Student: The target is a DUF4188 domain-containing protein from Micromonosporaceae: MTAEIEGDFAVFITGMRINRYWKIHKWYPNFRDMRKILMALFSDPENGALCAHHAWTRRGPILIGYFRSVEQLERFANDPQQPHAEVWARYFKRMKNNGDVGVWHETFVVRSGEYEAVYDYMPSPTGLAMGTSHVPVERRGDLAVDRRATGARLAKERTAAQTAGDGKAAAGRTPSE

The starting binder is a 63-residue minibinder: SPAADDAQQALAKFIFLLEMNKGSDNYDALAKIVRPALEKAKKDFPDDPEIRIFVDFLEDMIS

Folding the sequences together gives this model.
Amino acid sequence: MTAEIEGDFAVFITGMRINRYWKIHKWYPNFRDMRKILMALFSDPENGALCAHHAWTRRGPILIGYFRSVEQLERFANDPQQPHAEVWARYFKRMKNNGDVGVWHETFVVRSGEYEAVYDYMPSPTGLAMGTSHVPVERRGDLAVDRRATGARLAKERTAAQTAGDGKAAAGRTPSE
Amino acid sequence: SPAADDAQQALAKFIFLLEMNKGSDNYDALAKIVRPALEKAKKDFPDDPEIRIFVDFLEDMIS
């Protein structure tokens, strides 16, 4: 099986390292804040959150989120009406004042078709496939290089179709005023 | 010690899993797994004040 998604998308990875385990009051609020931020992200489809996946590493949790666009992710993160602004302020204050918890994140913009995915003997969708189409691998190719080539071809065809449609719409609709 | 550090890691993982499943159908199932792990931690580390902090926190969380 593989995953199919049209257009650009974004991957957000964030993690926390508990440097002092027994100081639970220093790091437990971060878990609660992570849950609350995820609830807010998925409460409105316009926020662009497709799916998220969390795991425990050796010294703390990691979250991987898949987003329709980096613009929606950034809009959510910078919106003063979202509950996350206070959460980020608490993170920076904790980082600045002590070393009991380390925090990090990475954001990746994936251009249309510039991905490949394979899922084998998975009882349910995981990763990108949790929030996109989960289809037979034969639709994109058996080798990673073939799946990327299929993605590049489909992205080129989509861009060509959009350019032709935009030209028609602009030519046919703008003069009607 | 390495054994106590491993226990603290496991107990911290339980706090994370319980929090991320709060309000879901999986919470009670996780609590059933956590309870015997807390009894084992108390038995294995009866005089460890850091382990006791974890046990007390988790007992309150699943009470």

What does the site look like?

Tutor: The target presents aromatic and aliphatic residues, including Tyr21, Trp22, Ile24, Trp27, Tyr28, Phe31 and Trp56, with Arg32, Arg35, Arg58 and Arg59 adding positive charge. The binder meets them mainly through helices 1 and 3. All structures and binding effects here are computed predictions, not measurements.

Student: Take the start as the incumbent, the best design so far. Does Q8I/F16Y/I53Y make the binder less sticky?

Tutor: No, it is predicted to be about equally sticky, so the incumbent stays. Ile8 keeps touching target Tyr21, and Tyr53 adds target Trp22. Tyr16 hydrogen-bonds to target His54 but gives up target Met34, while binder Gln9 loses a hydrogen bond. Gains and losses may cancel.

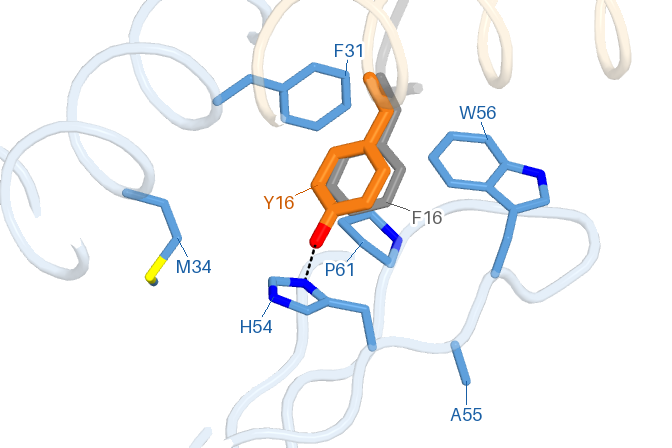
F16Y beside target Phe31, Met34, His54 and Trp56, with the old side chain gray, the new one orange and the target blue. Each close-up shows one of several predicted models, with close polar atoms joined by dashes; the discussion ignores those that don't recur across predictions.

Student: Is K13Q/I15V/K22T an improvement or a regression?

Tutor: A predicted regression. Gln13 trades contact with target Trp56 for a hydrogen bond to the target backbone at Thr57, and the shorter Val15 loses target Ile24 and Phe31. Thr22 removes a positive charge near target Arg35, but any relief seems outweighed by lost packing.

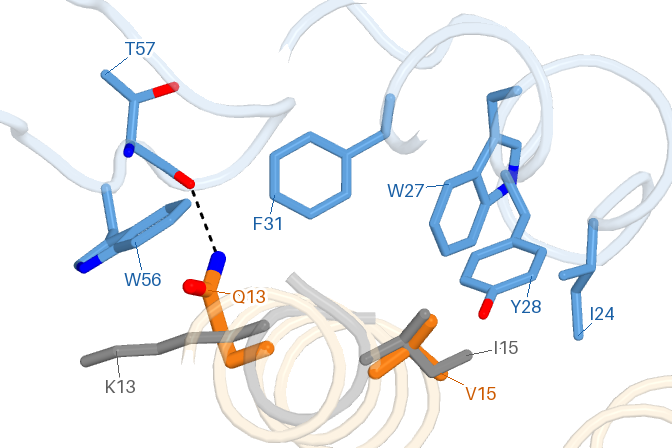
I15V and K13Q with target Ile24, Phe31, Trp56 and Thr57.

Student: Would you expect Q9H/A12I to destabilise the complex?

Tutor: Yes, it is likely destabilised. His9 loses target Tyr21 and the hydrogen bond to the backbone of target Arg58. Ile12, though larger than alanine, loses target Trp56, as does binder Lys13. The bulk may hold helix 1 away.

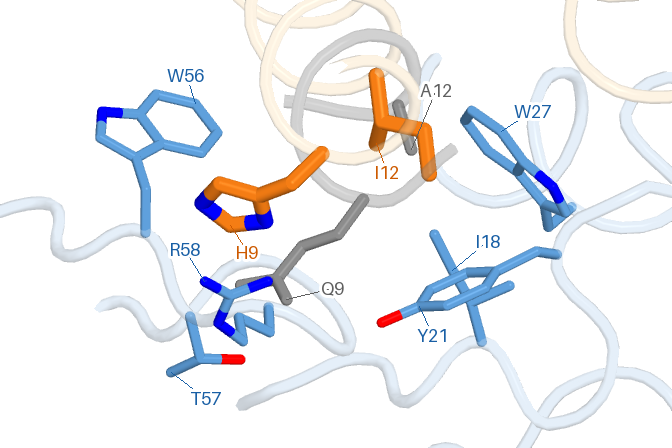
A12I and Q9H with target Tyr21, Trp27, Trp56 and Arg58.

Student: Does I15V/F16M/E19I reduce stickiness?

Tutor: Yes, greatly, by prediction, and no reliable binding arrangement emerges. In the incumbent, all three helix 1 positions touch target Phe31, and Glu19 also hydrogen-bonds to target Tyr28 and forms a salt bridge with target Arg35. Isoleucine's side chain can make neither bond, though blame cannot be divided.

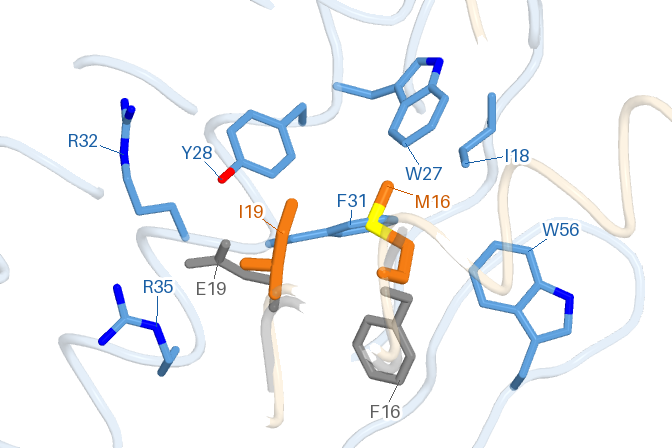
F16M and E19I laid onto the earlier pose, near target Tyr28, Phe31, Arg35 and Trp56.

Student: Is F57I a step forward or back?

Tutor: A large step back in the prediction. Ile57, on helix 3, still touches target Ile24 and Tyr28, but binder Glu19 loses its hold on Tyr28 and binder Ile15 loses Ile24. I infer that the phenyl ring supports its neighbours' contacts too.

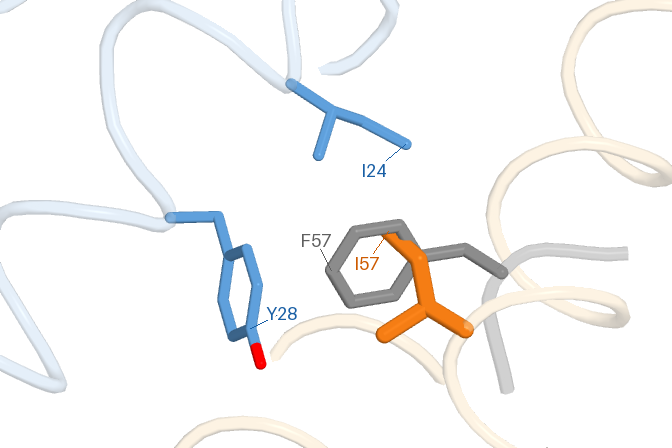
F57I with target Ile24 and Tyr28.

Student: Should E19D/F54Y destabilise the complex?

Tutor: Yes, likely severely; the binder cannot be placed with confidence. Asp19 keeps the charge but may be too short to reach target Tyr28 and Arg35. Tyr54 brings a hydroxyl to where phenylalanine lay against target Tyr21, Trp22, Ile24 and Trp27. Either could be responsible.

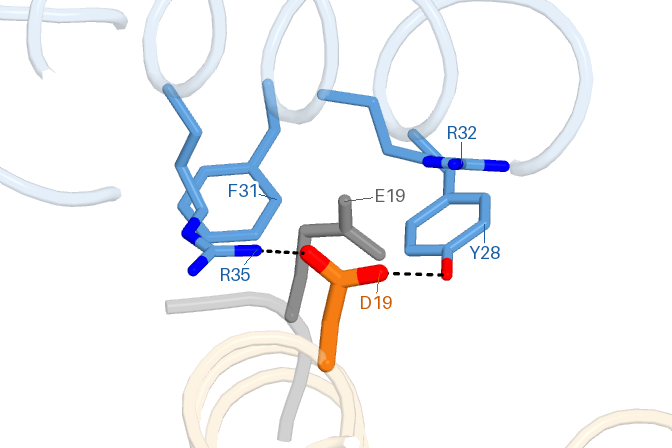
E19D with target Tyr28, Phe31, Arg32 and Arg35.

Student: With A12V/E19M, is the binder less sticky?

Tutor: Yes, much less in the model, with its position left uncertain. Val12 adds branching where alanine nestles among target Tyr21, Trp27 and Trp56. Met19 has roughly glutamate's length but no charge to offer target Arg35.

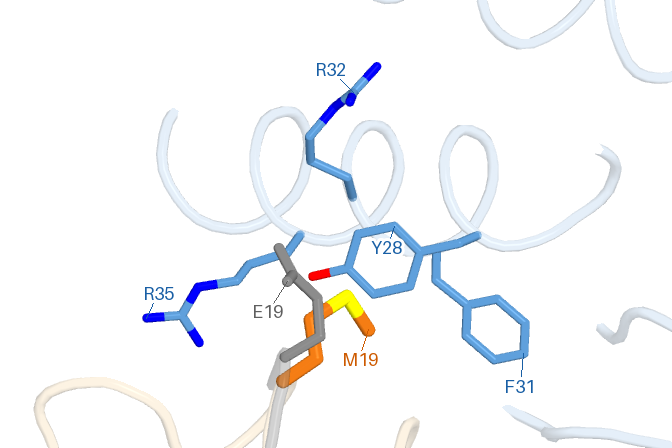
E19M with target Tyr28, Phe31, Arg32 and Arg35.

Student: Is D5E/A7T/Q8M an improvement or a regression?

Tutor: A predicted improvement, and it becomes the incumbent. Asp5 only grazed target Tyr21; the longer Glu5 rests against it and forms a salt bridge with target Arg59. Met8 offers Tyr21 a more hydrophobic neighbour, while Thr7 makes no lasting contact. Extra reach is a plausible cause, but no mutation is isolated.

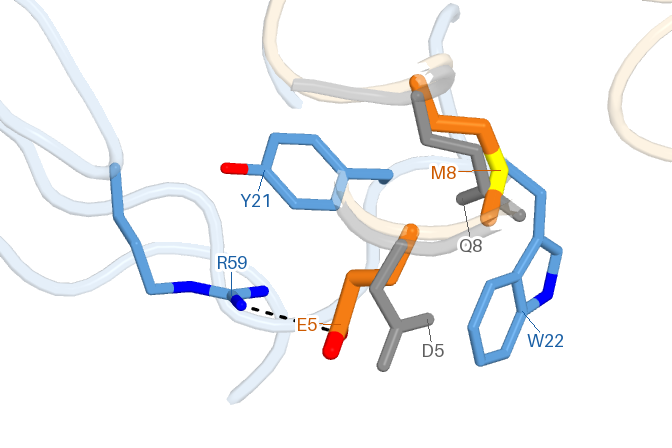
D5E and Q8M with target Tyr21, Trp22 and Arg59.

Student: Would you expect A12E/I53V to destabilise the complex?

Tutor: Yes, probably badly, and no dependable pose appears. Glu12 would push size and charge into alanine's aromatic niche, while Val53 shortens the side chain touching target Ile24.

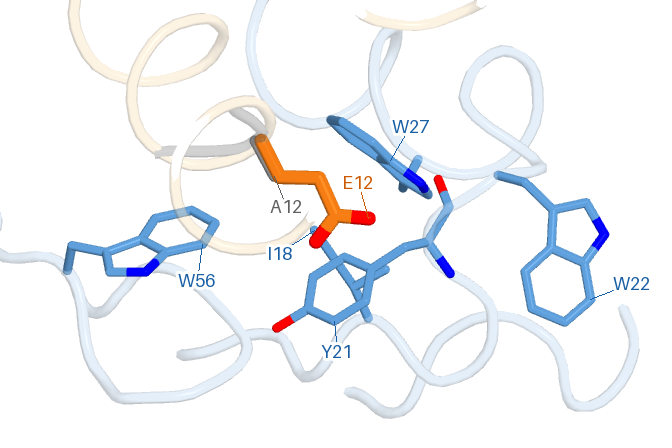
A12E laid onto the earlier pose, among target Tyr21, Trp27 and Trp56.

Student: Does E5D/A12N/E50W make the binder less sticky?

Tutor: Yes, far less by prediction, with no trustworthy placement. Asp5 shortens the partner of target Arg59, Trp50 adds bulk beside target Trp22, and Asn12 is larger and more polar than alanine. Crowding at binder position 12 is again a suspect.

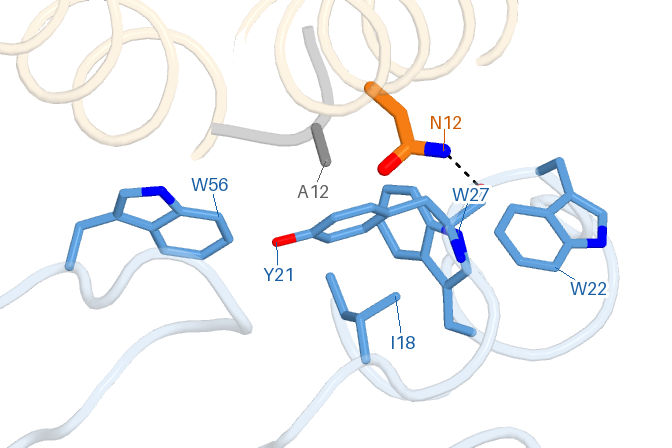
A12N with target Tyr21, Trp27 and Trp56.

Student: Does A12Y/F16Q/E19Q gain or lose ground?

Tutor: It is predicted to lose a great deal, and the pose is unresolved. Tyr12 demands much more room, Gln16 removes the ring lying against target Phe31, Met34, His54, Trp56 and Pro61, and Gln19 cannot form a salt bridge with target Arg35.

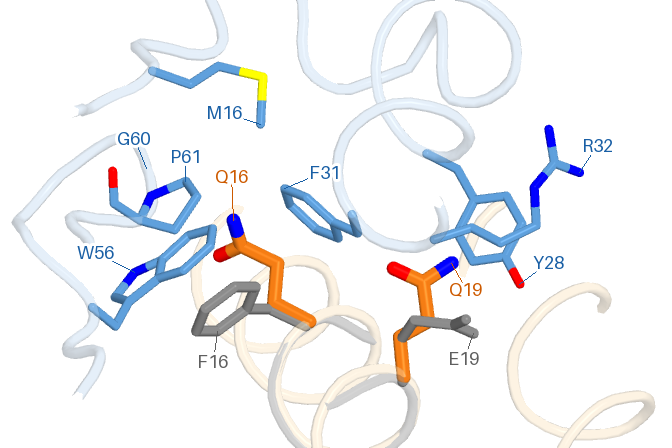
E19Q and F16Q laid onto the earlier pose, near target Tyr28, Phe31, Trp56 and Pro61.

Student: Should E5Q/E50D/F57H destabilise the complex?

Tutor: Yes, likely by a lot. Neutral Gln5 loses target Tyr21 and the salt bridge to target Arg59, while Asp50 still touches target Trp22. His57 keeps target Tyr28 but loses Ile24, suggesting that a smaller, polar ring covers this patch poorly.

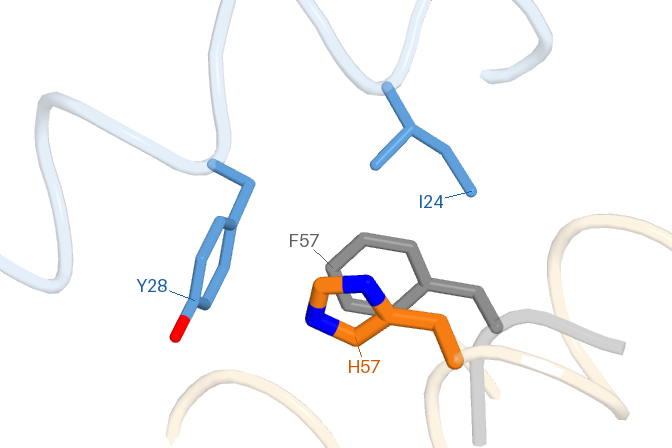
F57H with target Ile24 and Tyr28.

Student: Is the binder less sticky with I15A/F16L/E19R?

Tutor: Yes, much less in the prediction, which settles on no clear arrangement. Ala15 and Leu16 offer less surface to target Phe31, and Arg19 puts positive charge beside target Arg32 and Arg35, where repulsion is plausible.

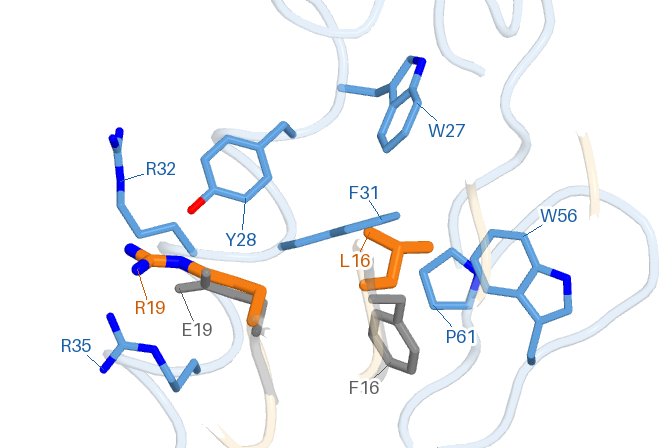
F16L and E19R laid onto the earlier pose, near target Phe31, Arg32, Arg35 and Trp56.

Student: Is D6N an improvement or a regression?

Tutor: Neither; it is predicted to perform on par, and the incumbent stays. Neither Asp6 nor Asn6 makes a persistent target contact, which probably explains why the charge matters little in this design.

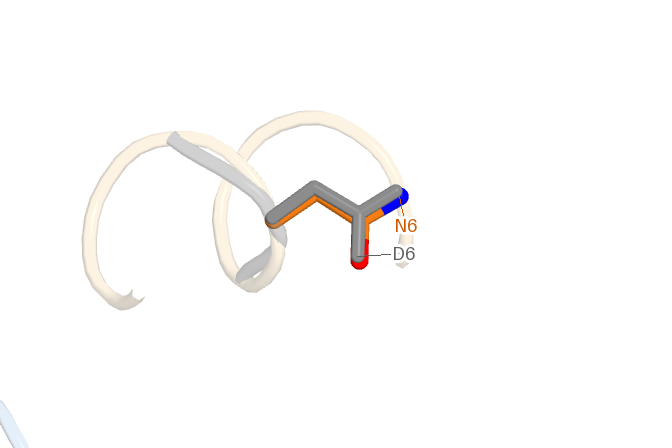
D6N, with no target residue close enough to be drawn.

Student: Would you expect E50R/F54L to destabilise the complex?

Tutor: No, it is likely stabilised, and this is the new incumbent. Arg50 touches target Trp22 as glutamate did, and Leu54 keeps target Tyr21, Ile24 and Trp27. These unchanged partners don't explain the gain. Arginine may suit the tryptophan ring through a cation–π interaction, or leucine may fit more comfortably.

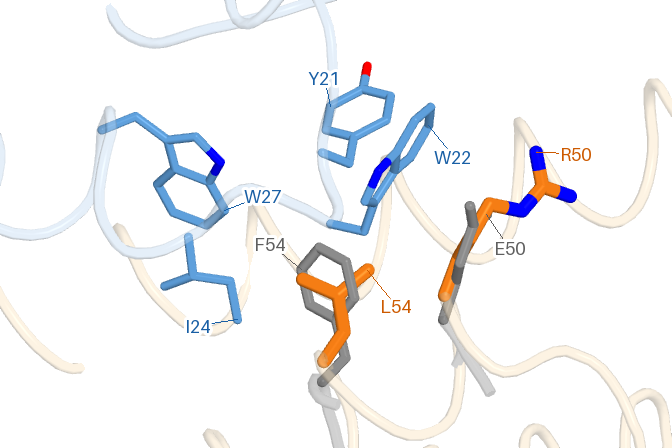
F54L and E50R with target Tyr21, Trp22, Ile24 and Trp27.

Student: Does E5W/R50A/I53F reduce stickiness?

Tutor: Yes, it is modelled as less sticky. Trp5 touches target Tyr21, Trp22 and Arg59 but forfeits the salt bridge. Ala50 offers Trp22 less surface, and Phe53 only brushes target Ile24, where isoleucine sat snugly. The added rings apparently fail to compensate.

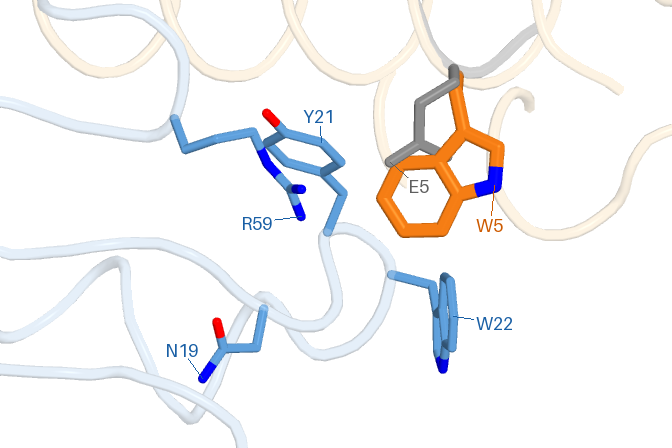
E5W with target Tyr21, Trp22 and Arg59.

Student: Is Q9D a step forward or back?

Tutor: Forward, by prediction, so it becomes the incumbent. Gln9 hydrogen-bonded to the backbone of target Arg58; Asp9 instead bonds to target Tyr21, Trp56 and the backbone of Arg59. Binder Asp6 gains a salt bridge with Arg58, although binder Glu5 leaves Tyr21. A short carboxylate seems well placed to accept hydrogen bonds beside this positive loop.

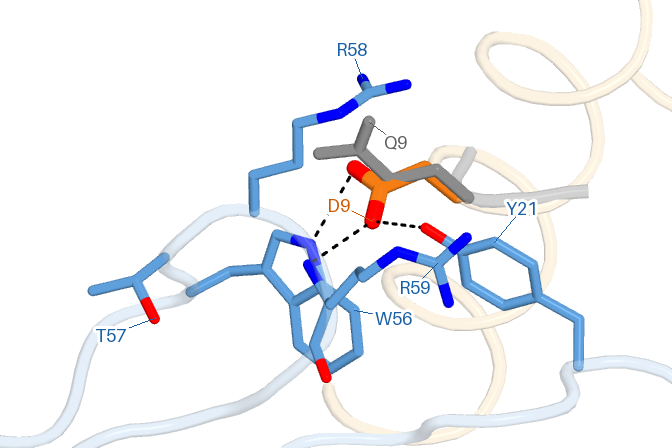
Q9D with target Tyr21, Trp56, Arg58 and Arg59.

Student: Should E5D/M8E/L54Y destabilise the complex?

Tutor: Yes, likely strongly. Asp5 loses the salt bridge with target Arg59, and Glu8 sets a charge against target Tyr21. Tyr54 keeps leucine's partners and hydrogen-bonds to the backbone of Tyr21, but binder Arg50 loses target Trp22. A new hydrogen bond does not guarantee a better design.

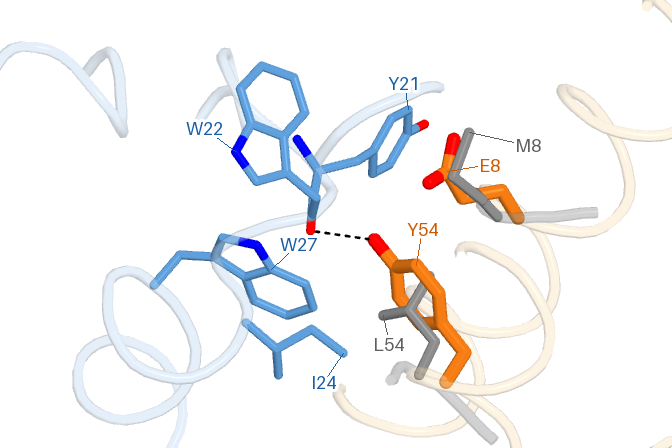
L54Y and M8E with target Tyr21, Trp22, Ile24 and Trp27.

Student: With M8Y/D9E/F57Y, does the binder become less sticky?

Tutor: Yes, far less by prediction, and its placement becomes unreliable. Tyr8 adds bulk beside target Tyr21, the longer Glu9 may overshoot aspartate's hydrogen-bond partners, and Tyr57 brings a hydroxyl near target Ile24 and Tyr28. Their effects cannot be separated.

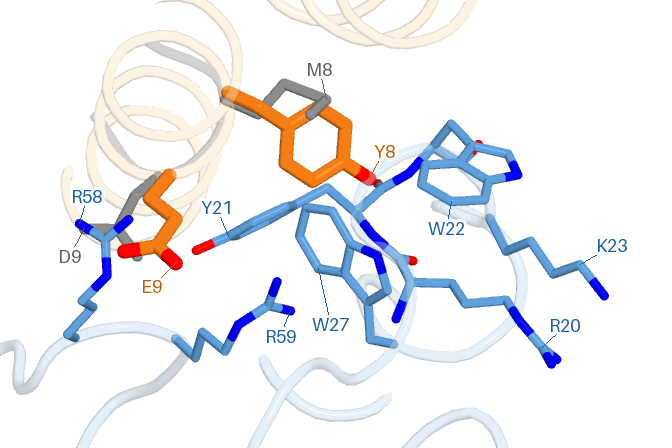
D9E and M8Y laid onto the earlier pose, near target Tyr21, Trp27, Arg58 and Arg59.

Student: Which design is best overall?

Tutor: The one carrying D5E/A7T/Q8M/Q9D/E50R/F54L, predicted to bind far better than the start, with a confidently modelled interface: SPAAEDTMDALAKFIFLLEMNKGSDNYDALAKIVRPALEKAKKDFPDDPRIRILVDFLEDMIS

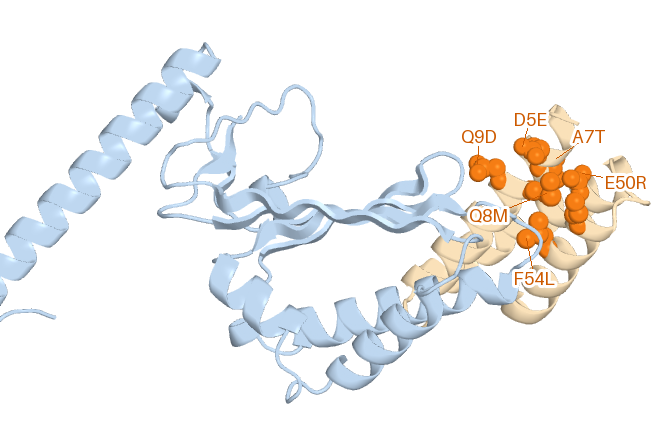
The final complex, with the target pale blue, the binder pale orange and side chains that differ from the start as orange spheres.

Student: What does this target want from a binder?

Tutor: Early in helix 1, the predictions favor acids of the appropriate length facing the target's Arg58 and Arg59 loop: Glu5 and, most clearly, Asp9, with Met8 against target Tyr21. Further along, they favor a tiny Ala12 among the target's aromatic rings, hydrophobic Ile15 and aromatic Phe16 around target Phe31, and Glu19 linking target Tyr28 and Arg35. On helix 3, they favor Arg50 beside target Trp22, and hydrophobic Ile53, Leu54 and Phe57 around target Ile24.

They disfavor enlarging binder Ala12, shrinking Ile15, replacing Glu19 or Phe57, and placing tyrosine at position 54. Only the Asp9 and Phe57 preferences rest on single mutations; the others are inferred from combinations and are less certain.